# An antibody Fv against CusF: review of the interface

The target is CusF from Pseudomonadaceae, a protein of a bacterial efflux system for copper and silver ions.

Target sequence: MNLAHFALATVLLLPTAQAAETATTPAVNQQPTVQTASVTGTVQKLMPEKNRIVIAHGPVPALGWPAMTMGFKATPAQIASLAPGDRIAFEFRSTGMRSTILRIEKR

Starting design: VH: QVQLVQSGAEVKKPGSSVKVSCKASGYTFTSYYMHWVRQAPGQGLEWIGVIDPKDDDEAYNQKFKGRATITADKSTSTAYMELSSLRSEDTAVYYCARGPKYYSNNPNDIAVWGQGTLVTVSS VL: QIQLTQSPSSLSASVGDRVTITCSASSSISYVYWYQQKPGKAPKAWIYKTSNLASGVPSRFSGSGSGTDYTLTISSLQPEDFATYYCQQLGEPYSTFGGGTKVEIK

Co-folded model of the target and the binder:
């Protein structure tokens, strides 16, 4: 019935086994998780040439973050609307050090 | 063979700035984070911040609130930490330390420390 | 903010003693890293990801723990183990250190 085709799947035993040894799973289980969070902070520095805003932000309990100063990716429009010293509330998506602003408001 | 070599000791006056360098060798500079940590005399270790040398992403301990700036120069495999508006309590040994970007089971990805740079702030 | 509290802050013990150092986190963390520091020297990586010994670390050292409570144990203290030991939480992107435990040999 259906499974003469499955016997041909034993082609999967081709010597690719030796080549697959180089594809053994390196630390895949340790990739950063993707999470979304909201926080308030103060703009420290604008880096339009790098599409980044450096923000001194309050704690982010959902991520276990203390208050920190770090860079966030941002669009040119978001950057153009801000100045150093501005107090903001923002939502961001994070994979650890790489965090991207999704929405941002001046307070 | 992995080695982090830091710049020499500095004596600074309050209100000035210091910039410490950390030259990396023996590994791919852009594949690891570079942390900066300090230790005041007789005290414990205090994390200052971190940079990803590949794209200059950075994060800082809030205690240093705008006084610390960490940078990296890929062309020379050198990381820098600048601390401004120095005070006497900033007197410490400053260390660079290479760390992994991901939690890894590879023992070669464990932290490697520079030799330390004494910065003395005195009037 | 995650704070790491090490206990004890210092201890004196004899060669051959079993020594246990604790590191307690203010909230749950995934891993602890341990460093050995001798006077005048930079810290050395000692134990990574809670229980893995760094290269060259003697097997009398071990690490364990989960959640908020972690330990470094020396099964039979040797004279060369005189040092200060620090625990570290290495989060993303930040890091914190415990206050250190100084081990003195009687």
């Amino acid at each position: 019935m259906n499974l003469a085709h499955f016997a041909l799947a034993t082609v999967l035993l081709l010597p690719t086994a030796q080549a697959a040894e180089t594809a053994t799973t390196p630390a895949v289980n340790q990739q950063p998780t993707v999470q979304t969070a909201s926080v308030t902070g103060t703009v420290q520095k604008l880096m339009p040439e790098k599409n980044r805003i450096v923000i001194a932000h309050g704690p982010v309990p959902a991520l276990g973050w203390p208050a920190m100063t770090m860079g966030f990716k941002a669009t040119p429009a978001q950057i153009a609307s801000l100045a150093p010293g501005d107090r903001i509330a923002f939502e961001f998506r994070s994979t650890g050090m790489r965090s991207t602003i999704l929405r941002i408001e001046k307070r | 063979q992995v080695q982090l070599v830091q710049s020499g000791a500095e004596v600074k006056k309050p209100g000035s700035s210091v910039k410490v360098s950390c030259k990396a060798s023996g590994y791919t500079f852009t594949s690891y984070y570079m942390h900066w940590v300090r230790q005041a005399p007789g005290q414990g270790l205090e994390w200052i911040g971190v940079i990803d040398p590949k794209d200059d992403d950075e994060a800082y301990n809030q205690k240093f609130k705008g006084r610390a700036t960490i940078t990296a120069d890929k062309s020379t495999s050198t990381a820098y930490m600048e601390l401004s508006s120095l005070r006497s309590e900033d007197t410490a040994v400053y260390y660079c330390a290479r760390g992994p970007k991901y939690y890894s089971n590879n023992p070669n990805d464990i932290a490697v420390w520079g030799q330390g740079t004494l910065v003395t702030v005195s009037s | 903010q995650i704070q790491l509290t090490q206990s004890p802050s210092s201890l004196s013990a004899s060669v051959g003693d079993r020594v246990t150092i604790t590191c307690s986190a203010s909230s749950s963390i995934s891993y602890v890293y341990w460093y050995q520091q001798k006077p005048g020297k930079a810290p050395k990586a000692w134990i990574y990801k809670t229980s893995n010994l760094a290269s060259g670390v003697p097997s009398r050292f071990s690490g364990s723990g989960s959640g908020t409570d972690y330990t470094l144990t020396i099964s039979s203290l040797q004279p060369e183990d005189f040092a200060t030991y620090y625990c570290q939480q290495l989060g993303e992107p930040y890091s914190t250190f415990g206050g250190g435990t100084k081990v003195e040999i009687k």

The site combines a target loop carrying Trp65 and Pro66, a strand running from Met68 to Gly71, and nearby Met97, Arg52 and Arg98. The starting Fv pairs with that strand through the backbones of VH Glu58 and VH Tyr60, meets the arginines with acidic CDR-H2 side chains, and lays CDR-L3 across the tryptophan and methionines.

Binder residues are marked VH or VL, and numbering is sequential along each chain. All structures and binding outcomes here are computed predictions, with no experimental measurements behind them.

## CDR-H2 and CDR-L2

The first variant, VH aspartate 52 to glutamate, is predicted to bind worse than the starting design. The aspartate only grazes target Met97, and with glutamate the Fv cannot be placed reliably. Since the charge is unchanged, the extra length may be the difficulty.

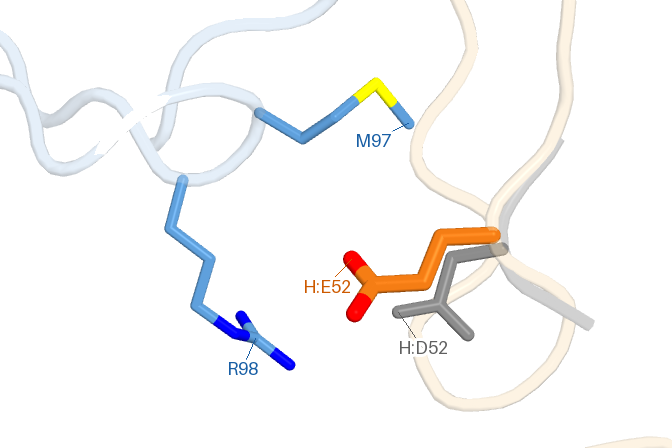
VH aspartate 52 to glutamate is overlaid on the earlier pose, with the old side chain gray, the new one orange, and target Met97 and Arg98 blue. Only one of the repeated predictions is pictured each time, with dashes for its possible hydrogen bonds; the text goes by what most predictions agree on, which may be fewer bonds.

Carrying VH alanine 59 to tyrosine, the binder is expected to bind worse than the starting design. The alanine lies between the two strand-pairing residues, lightly touching target Thr69, Met70 and Met97. The variant has no dependable pose, but a ring here plausibly crowds the paired backbones.

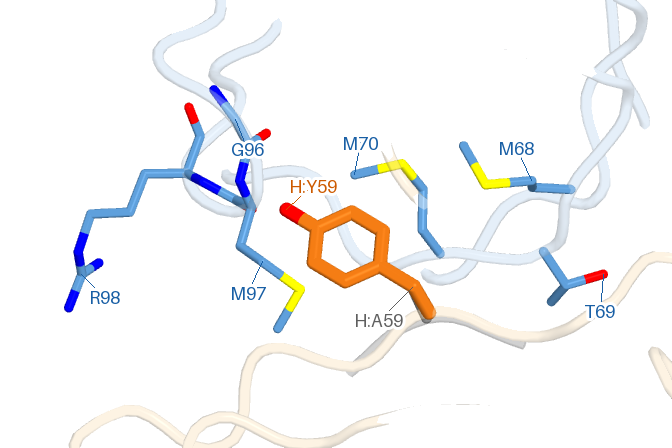
VH alanine 59 to tyrosine is overlaid on the earlier pose near target Met68, Thr69, Met70 and Met97.

Relative to the starting design, VL lysine 49 to tyrosine weakens the predicted association. This CDR-L2 lysine has no consistent contact with the target, and the variant's placement is uncertain, so contacts do not explain the loss.

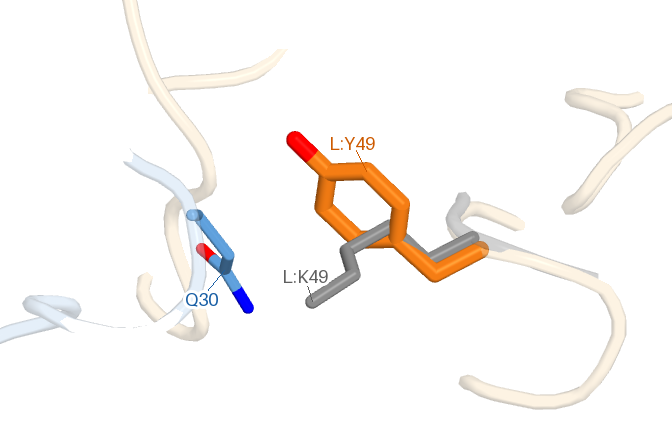
VL lysine 49 to tyrosine is overlaid on the earlier pose near target Gln30.

For VH alanine 59 to leucine, the prediction is worse binding than the starting design. Alanine's light contacts with target Thr69, Met70 and Met97 give way to an unsettled pose. Leucine suits methionines chemically, which suggests that its bulk is at fault.

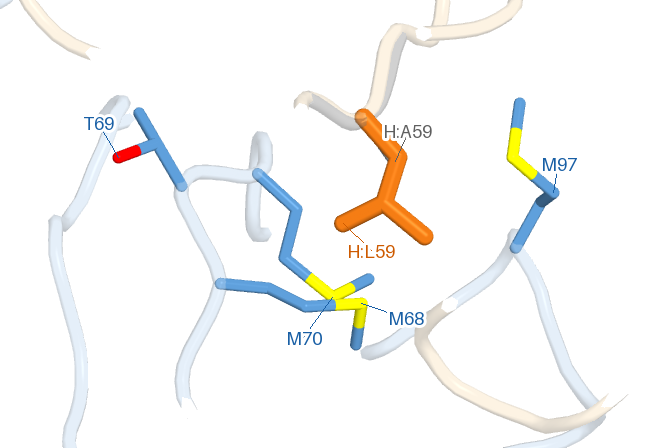
VH alanine 59 to leucine is overlaid on the earlier pose beside target Met68, Thr69, Met70 and Met97.

## CDR-H3 at the edge of the site

With VH serine 104 to lysine, the binder is predicted to bind better than the starting design, and this variant becomes the best design so far. The serine brushes target Ala27, whereas the lysine finds no lasting partner. No direct contact accounts for the gain.

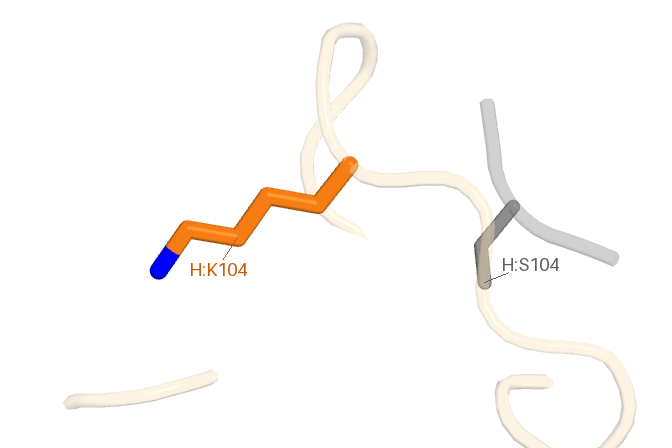
VH serine 104 to lysine is shown with the old binder overlaid on the new pose and no target residue close enough to draw.

Relative to the best design so far, VH asparagine 105 to arginine leaves the modelled association about the same. The asparagine has no regular contact, while the arginine rests against target Val28 in a shifted pose. That contact with a target loop apparently adds little, and asparagine stays.

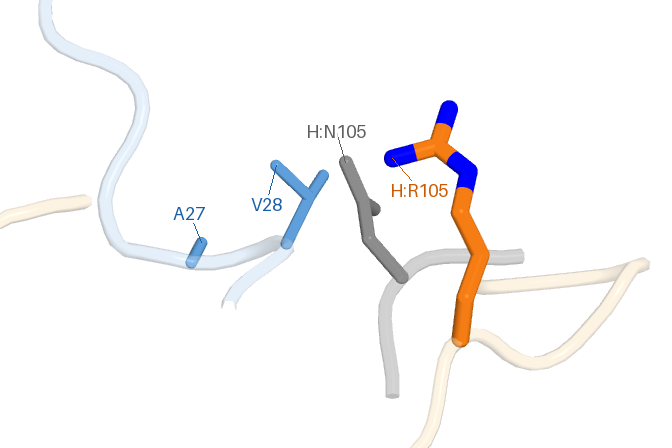
VH asparagine 105 to arginine is shown beside target Ala27 and Val28.

## CDR-L3 and the target loop

Mutating VL tyrosine 94 to leucine gives far worse predicted binding than the best design so far. The tyrosine lies against target Pro66 and Met68, and with leucine no reliable pose emerges. Aromatic rings pair well with both proline and methionine, and a branched aliphatic side chain probably cannot replace that flat face.

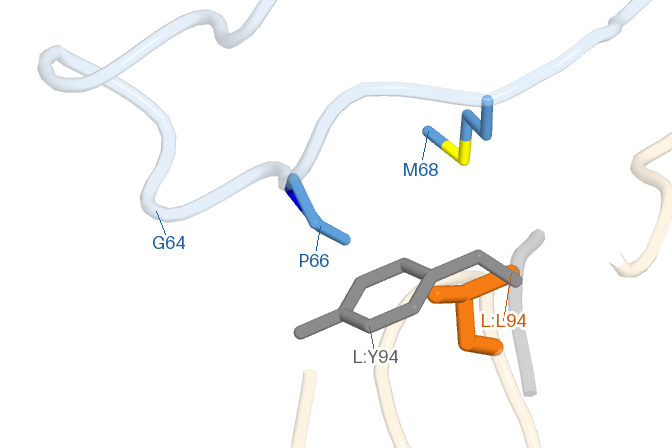
VL tyrosine 94 to leucine is shown with target Gly64, Pro66 and Met68.

## CDR-H2 and the target arginines

Carrying VH aspartate 55 to glycine, the binder is predicted to bind far better than the best design so far, and the mutation is kept. The aspartate forms a salt bridge with target Arg98, while the glycine only skims target Arg52 and Arg98. The pose shifts, bringing VH Ala59 against target Met70.

Glycine allows backbone angles that other residues disfavor, so it may let the loop settle more comfortably. It may also ease repulsion within a run of acidic binder residues. Either effect could outweigh an exposed salt bridge.

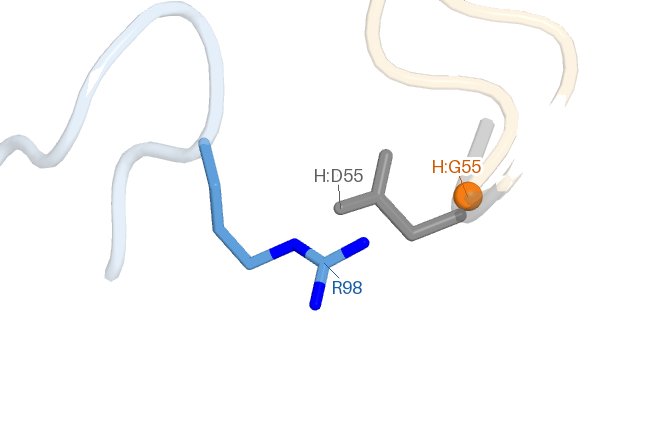
VH aspartate 55 to glycine is shown beside target Arg98.

## The methionine patch

Relative to the best design so far, VL proline 93 to phenylalanine strengthens the predicted association and is carried forward. The proline contacts target Trp65, Met68 and Met97; phenylalanine keeps these and also reaches Met70. Its ring likely covers this nonpolar, sulfur-rich patch more fully.

As the pose adjusts, VH Gln62 gains contact with target Thr69, and VL Glu92 exchanges its backbone hydrogen bond to target Trp65 for another hydrogen bond to the same residue. Packing is lost between VH Ala59 and target Met70, and between VH Tyr102 and target Pro32.

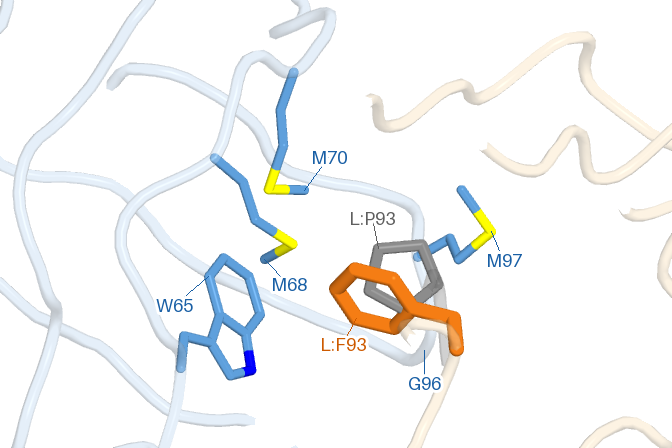
VL proline 93 to phenylalanine is shown among target Trp65, Met68, Met70 and Met97.

For VH alanine 59 to methionine, computed binding is far worse than for the best design so far. Methionine presses against target Met68 and Met70, which alanine only brushes, but the Fv moves. The VH framework picks up contacts with target Val54 and Lys45, while VH Gly55 and VH Gln62 lose hydrogen bonds to target Arg52 and His57, respectively, and VH Tyr102 leaves target Gly96. The larger side chain seems to gain local packing by displacing the rest of the interface.

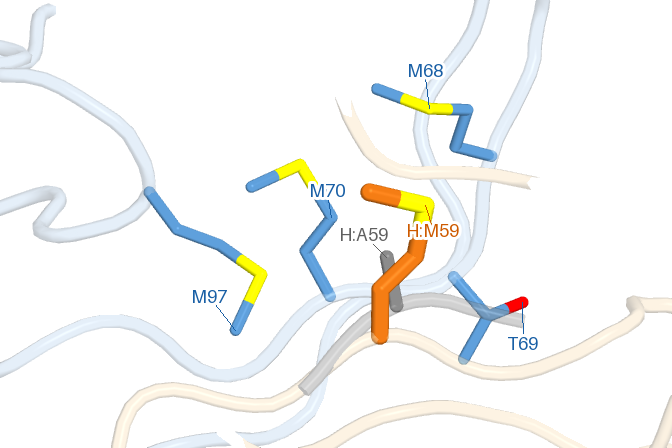
VH alanine 59 to methionine is shown with target Met68, Thr69, Met70 and Met97.

## The base of CDR-H2, and CDR-H1

With VH isoleucine 51 to tyrosine, the binder is expected to bind much like the best design so far, so isoleucine stays. Both side chains make only glancing contact with target Met97. In the shifted pose, VH Ala59, Gln62 and Tyr103 meet target Met70, Ala56 and Gln30, respectively, while VH Tyr102 loses target Gly96. These changes appear to bring no net benefit.

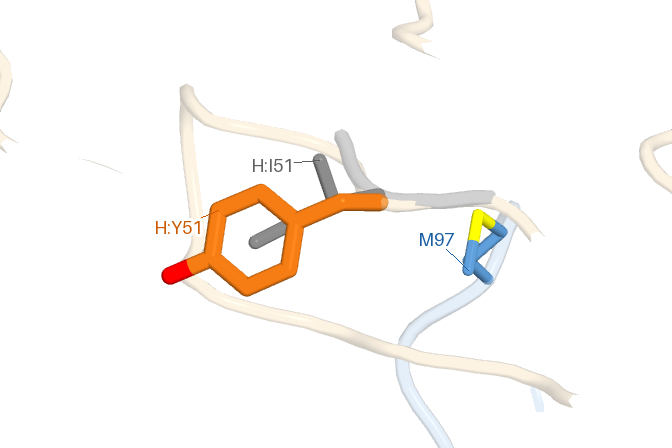
VH isoleucine 51 to tyrosine is shown near target Met97, with the old binder overlaid on the new pose.

Compared with the best design so far, VH threonine 28 to histidine makes little difference to the predicted association and is not adopted. The pose shifts, but neither residue engages the target consistently, as fits a CDR-H1 position outside the interface.

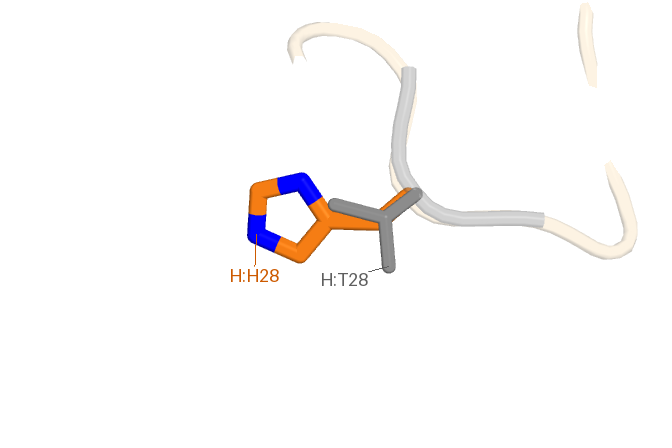
VH threonine 28 to histidine is shown with the old binder overlaid on the new pose and no target residue within drawing range.

## CDR-L3 over the tryptophan and methionines

Mutating VL phenylalanine 93 to tryptophan gives worse predicted binding than the best design so far. Both rings contact target Trp65, Met68, Met70 and Met97, but the pose shifts and VH Gly55 loses its backbone hydrogen bond to target Arg52. The larger indole reaches no new partner and may push the Fv out of position.

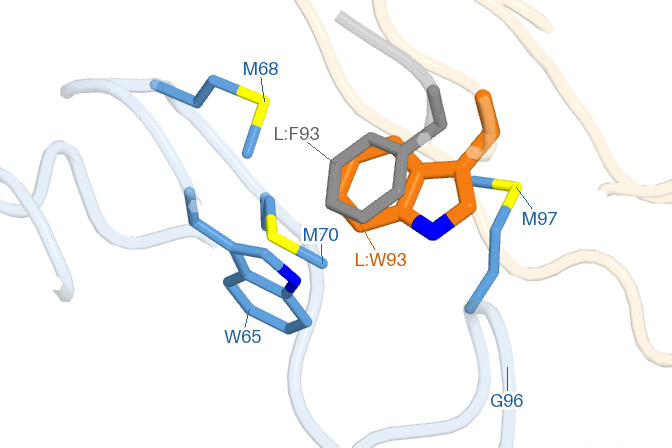
VL phenylalanine 93 to tryptophan is shown among target Trp65, Met68, Met70 and Met97.

Carrying VL phenylalanine 93 to serine, the binder is modelled as binding far worse than the best design so far. Of the ring's partners, serine retains only target Met68, and the Fv adopts a different pose. A small polar side chain is probably a poor cover for this hydrophobic surface.

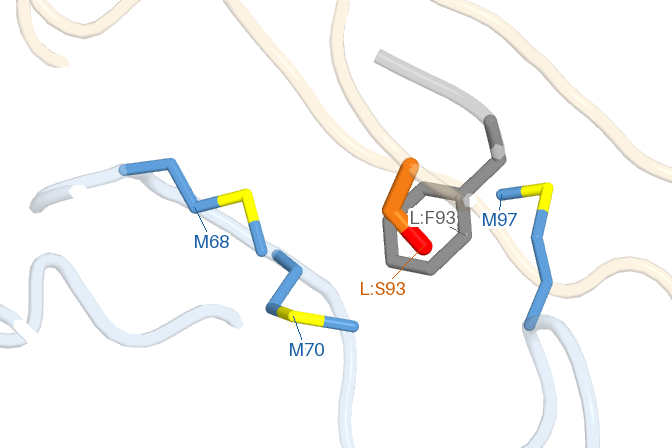
VL phenylalanine 93 to serine is shown by target Met68, Met70 and Met97, with the old binder overlaid on the new pose.

Relative to the best design so far, VL phenylalanine 93 to alanine weakens the computed association. Alanine keeps target Met68 and Met70 but loses Trp65 and Met97. In the shifted pose, VL Glu92 trades its hydrogen bond to target Trp65 for contact with target Gly96, and VL Tyr94 loses its hydrogen bond to the backbone of target Gly64. The loss is smaller than with serine, suggesting that nonpolar character matters as well as size.

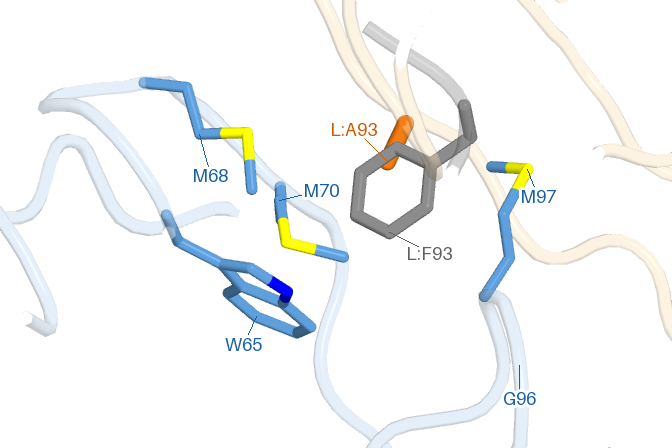
VL phenylalanine 93 to alanine is shown with target Trp65, Met68, Met70 and Met97.

## The CDR-H3 periphery

For VH asparagine 105 to histidine, predicted binding is about level with the best design so far, and asparagine stays. The pose shifts, but neither residue holds a target contact. Together with the arginine variant, this suggests a tolerant position.

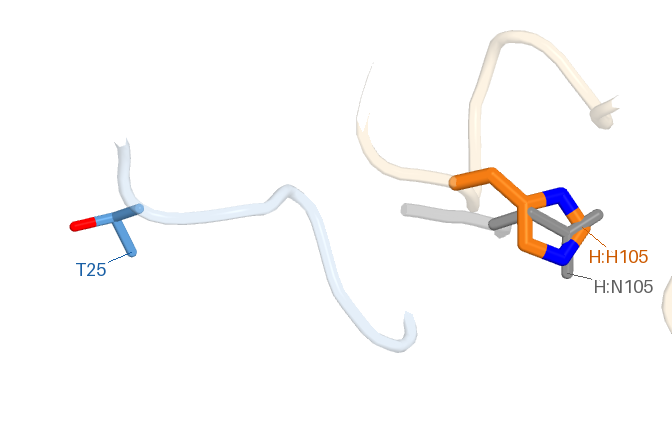
VH asparagine 105 to histidine is shown near target Thr25.

## The paired strands

With VH alanine 59 to serine, the binder is expected to bind worse than the best design so far. Serine keeps light contact with target Thr69, Met70 and Met97, but not Met68. The Fv shifts, its VH framework meeting target Val54 and Lys45 and VL Phe93 reaching target Gly96. As with methionine, the VH links to target Arg52, His57 and Gly96 from Gly55, Gln62 and Tyr102 are lost. Serine is only a little larger than alanine, so this spot may disfavor polarity as well as bulk.

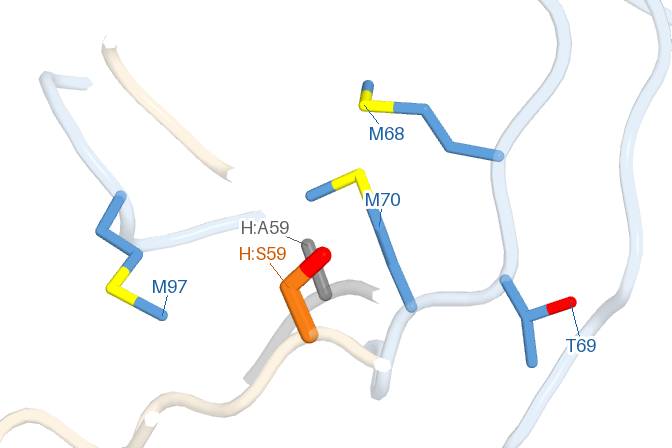
VH alanine 59 to serine is shown with target Met68, Thr69, Met70 and Met97.

Relative to the best design so far, VH glutamate 58 to leucine greatly weakens the predicted association. The glutamate's backbone hydrogen bonds to that of target Gly71, whereas leucine only grazes target Met70, Gly71 and Met97. With the shift in pose, VH Gln62 leaves target Thr69 and VH Tyr102 leaves target Gly96. Although the lost bond belongs to the backbone, the side chain seems to help hold it in place, perhaps through attraction to target Arg52, its salt-bridge partner in the starting design.

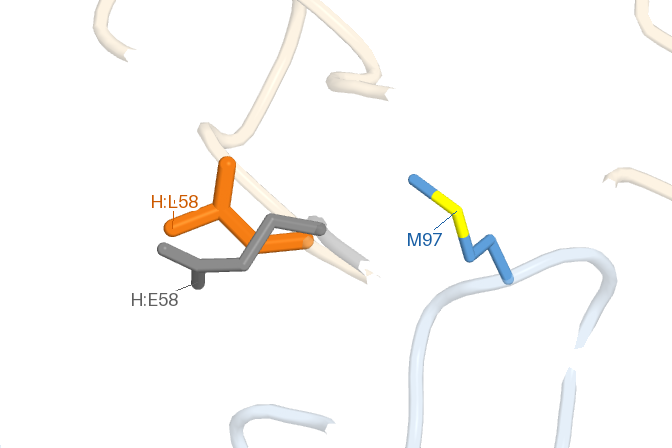
VH glutamate 58 to leucine is shown near target Met97, with the old binder overlaid on the new pose.

## The whole interface

The best design overall carries VH serine 104 to lysine, VH aspartate 55 to glycine and VL proline 93 to phenylalanine. It is predicted to bind far better than the starting design, and its interface is modelled with confidence.

Final design: VH: QVQLVQSGAEVKKPGSSVKVSCKASGYTFTSYYMHWVRQAPGQGLEWIGVIDPKGDDEAYNQKFKGRATITADKSTSTAYMELSSLRSEDTAVYYCARGPKYYKNNPNDIAVWGQGTLVTVSS VL: QIQLTQSPSSLSASVGDRVTITCSASSSISYVYWYQQKPGKAPKAWIYKTSNLASGVPSRFSGSGSGTDYTLTISSLQPEDFATYYCQQLGEFYSTFGGGTKVEIK

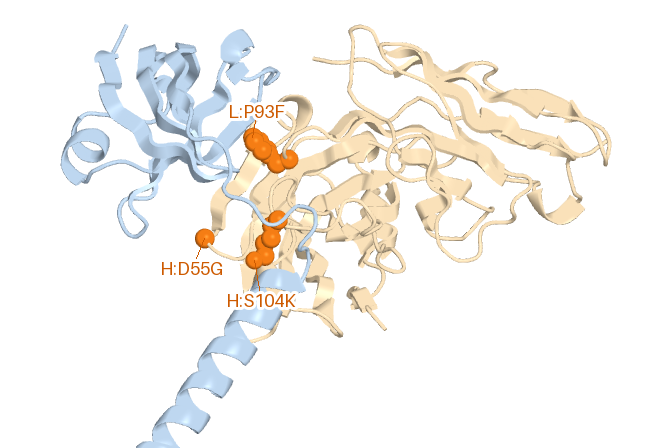
The final complex is shown with the target pale blue, the binder pale orange, and side chains that differ from the start as orange spheres.

The predictions favor aromatic cover for the target's nonpolar patch. Phenylalanine is the best residue tried at VL 93, spanning target Trp65, Met68, Met70 and Met97, while VL Tyr94 lies over target Pro66 and hydrogen bonds to the backbone of target Gly64. VH Tyr33 and VH Val50 also contact target Met97, though no variant tests them.

They also favor close backbone pairing of VH Glu58 and VH Tyr60 with target Gly71 and Thr69, with a small, nonpolar alanine at VH 59. Glycine is preferred to aspartate at VH 55: in the final model its backbone hydrogen bonds to target Arg52 and Arg98, while VH Asp57 supplies the salt bridges. Lysine is favored at VH 104 for no evident structural reason, and the mutations tried at VH 28, 51 and 105 make little difference.

On these predictions, the changes to avoid are bulk or polarity at VH 59, leucine at VH 58 or VL 94, a small or oversized side chain at VL 93, glutamate at VH 52 and tyrosine at VL 49.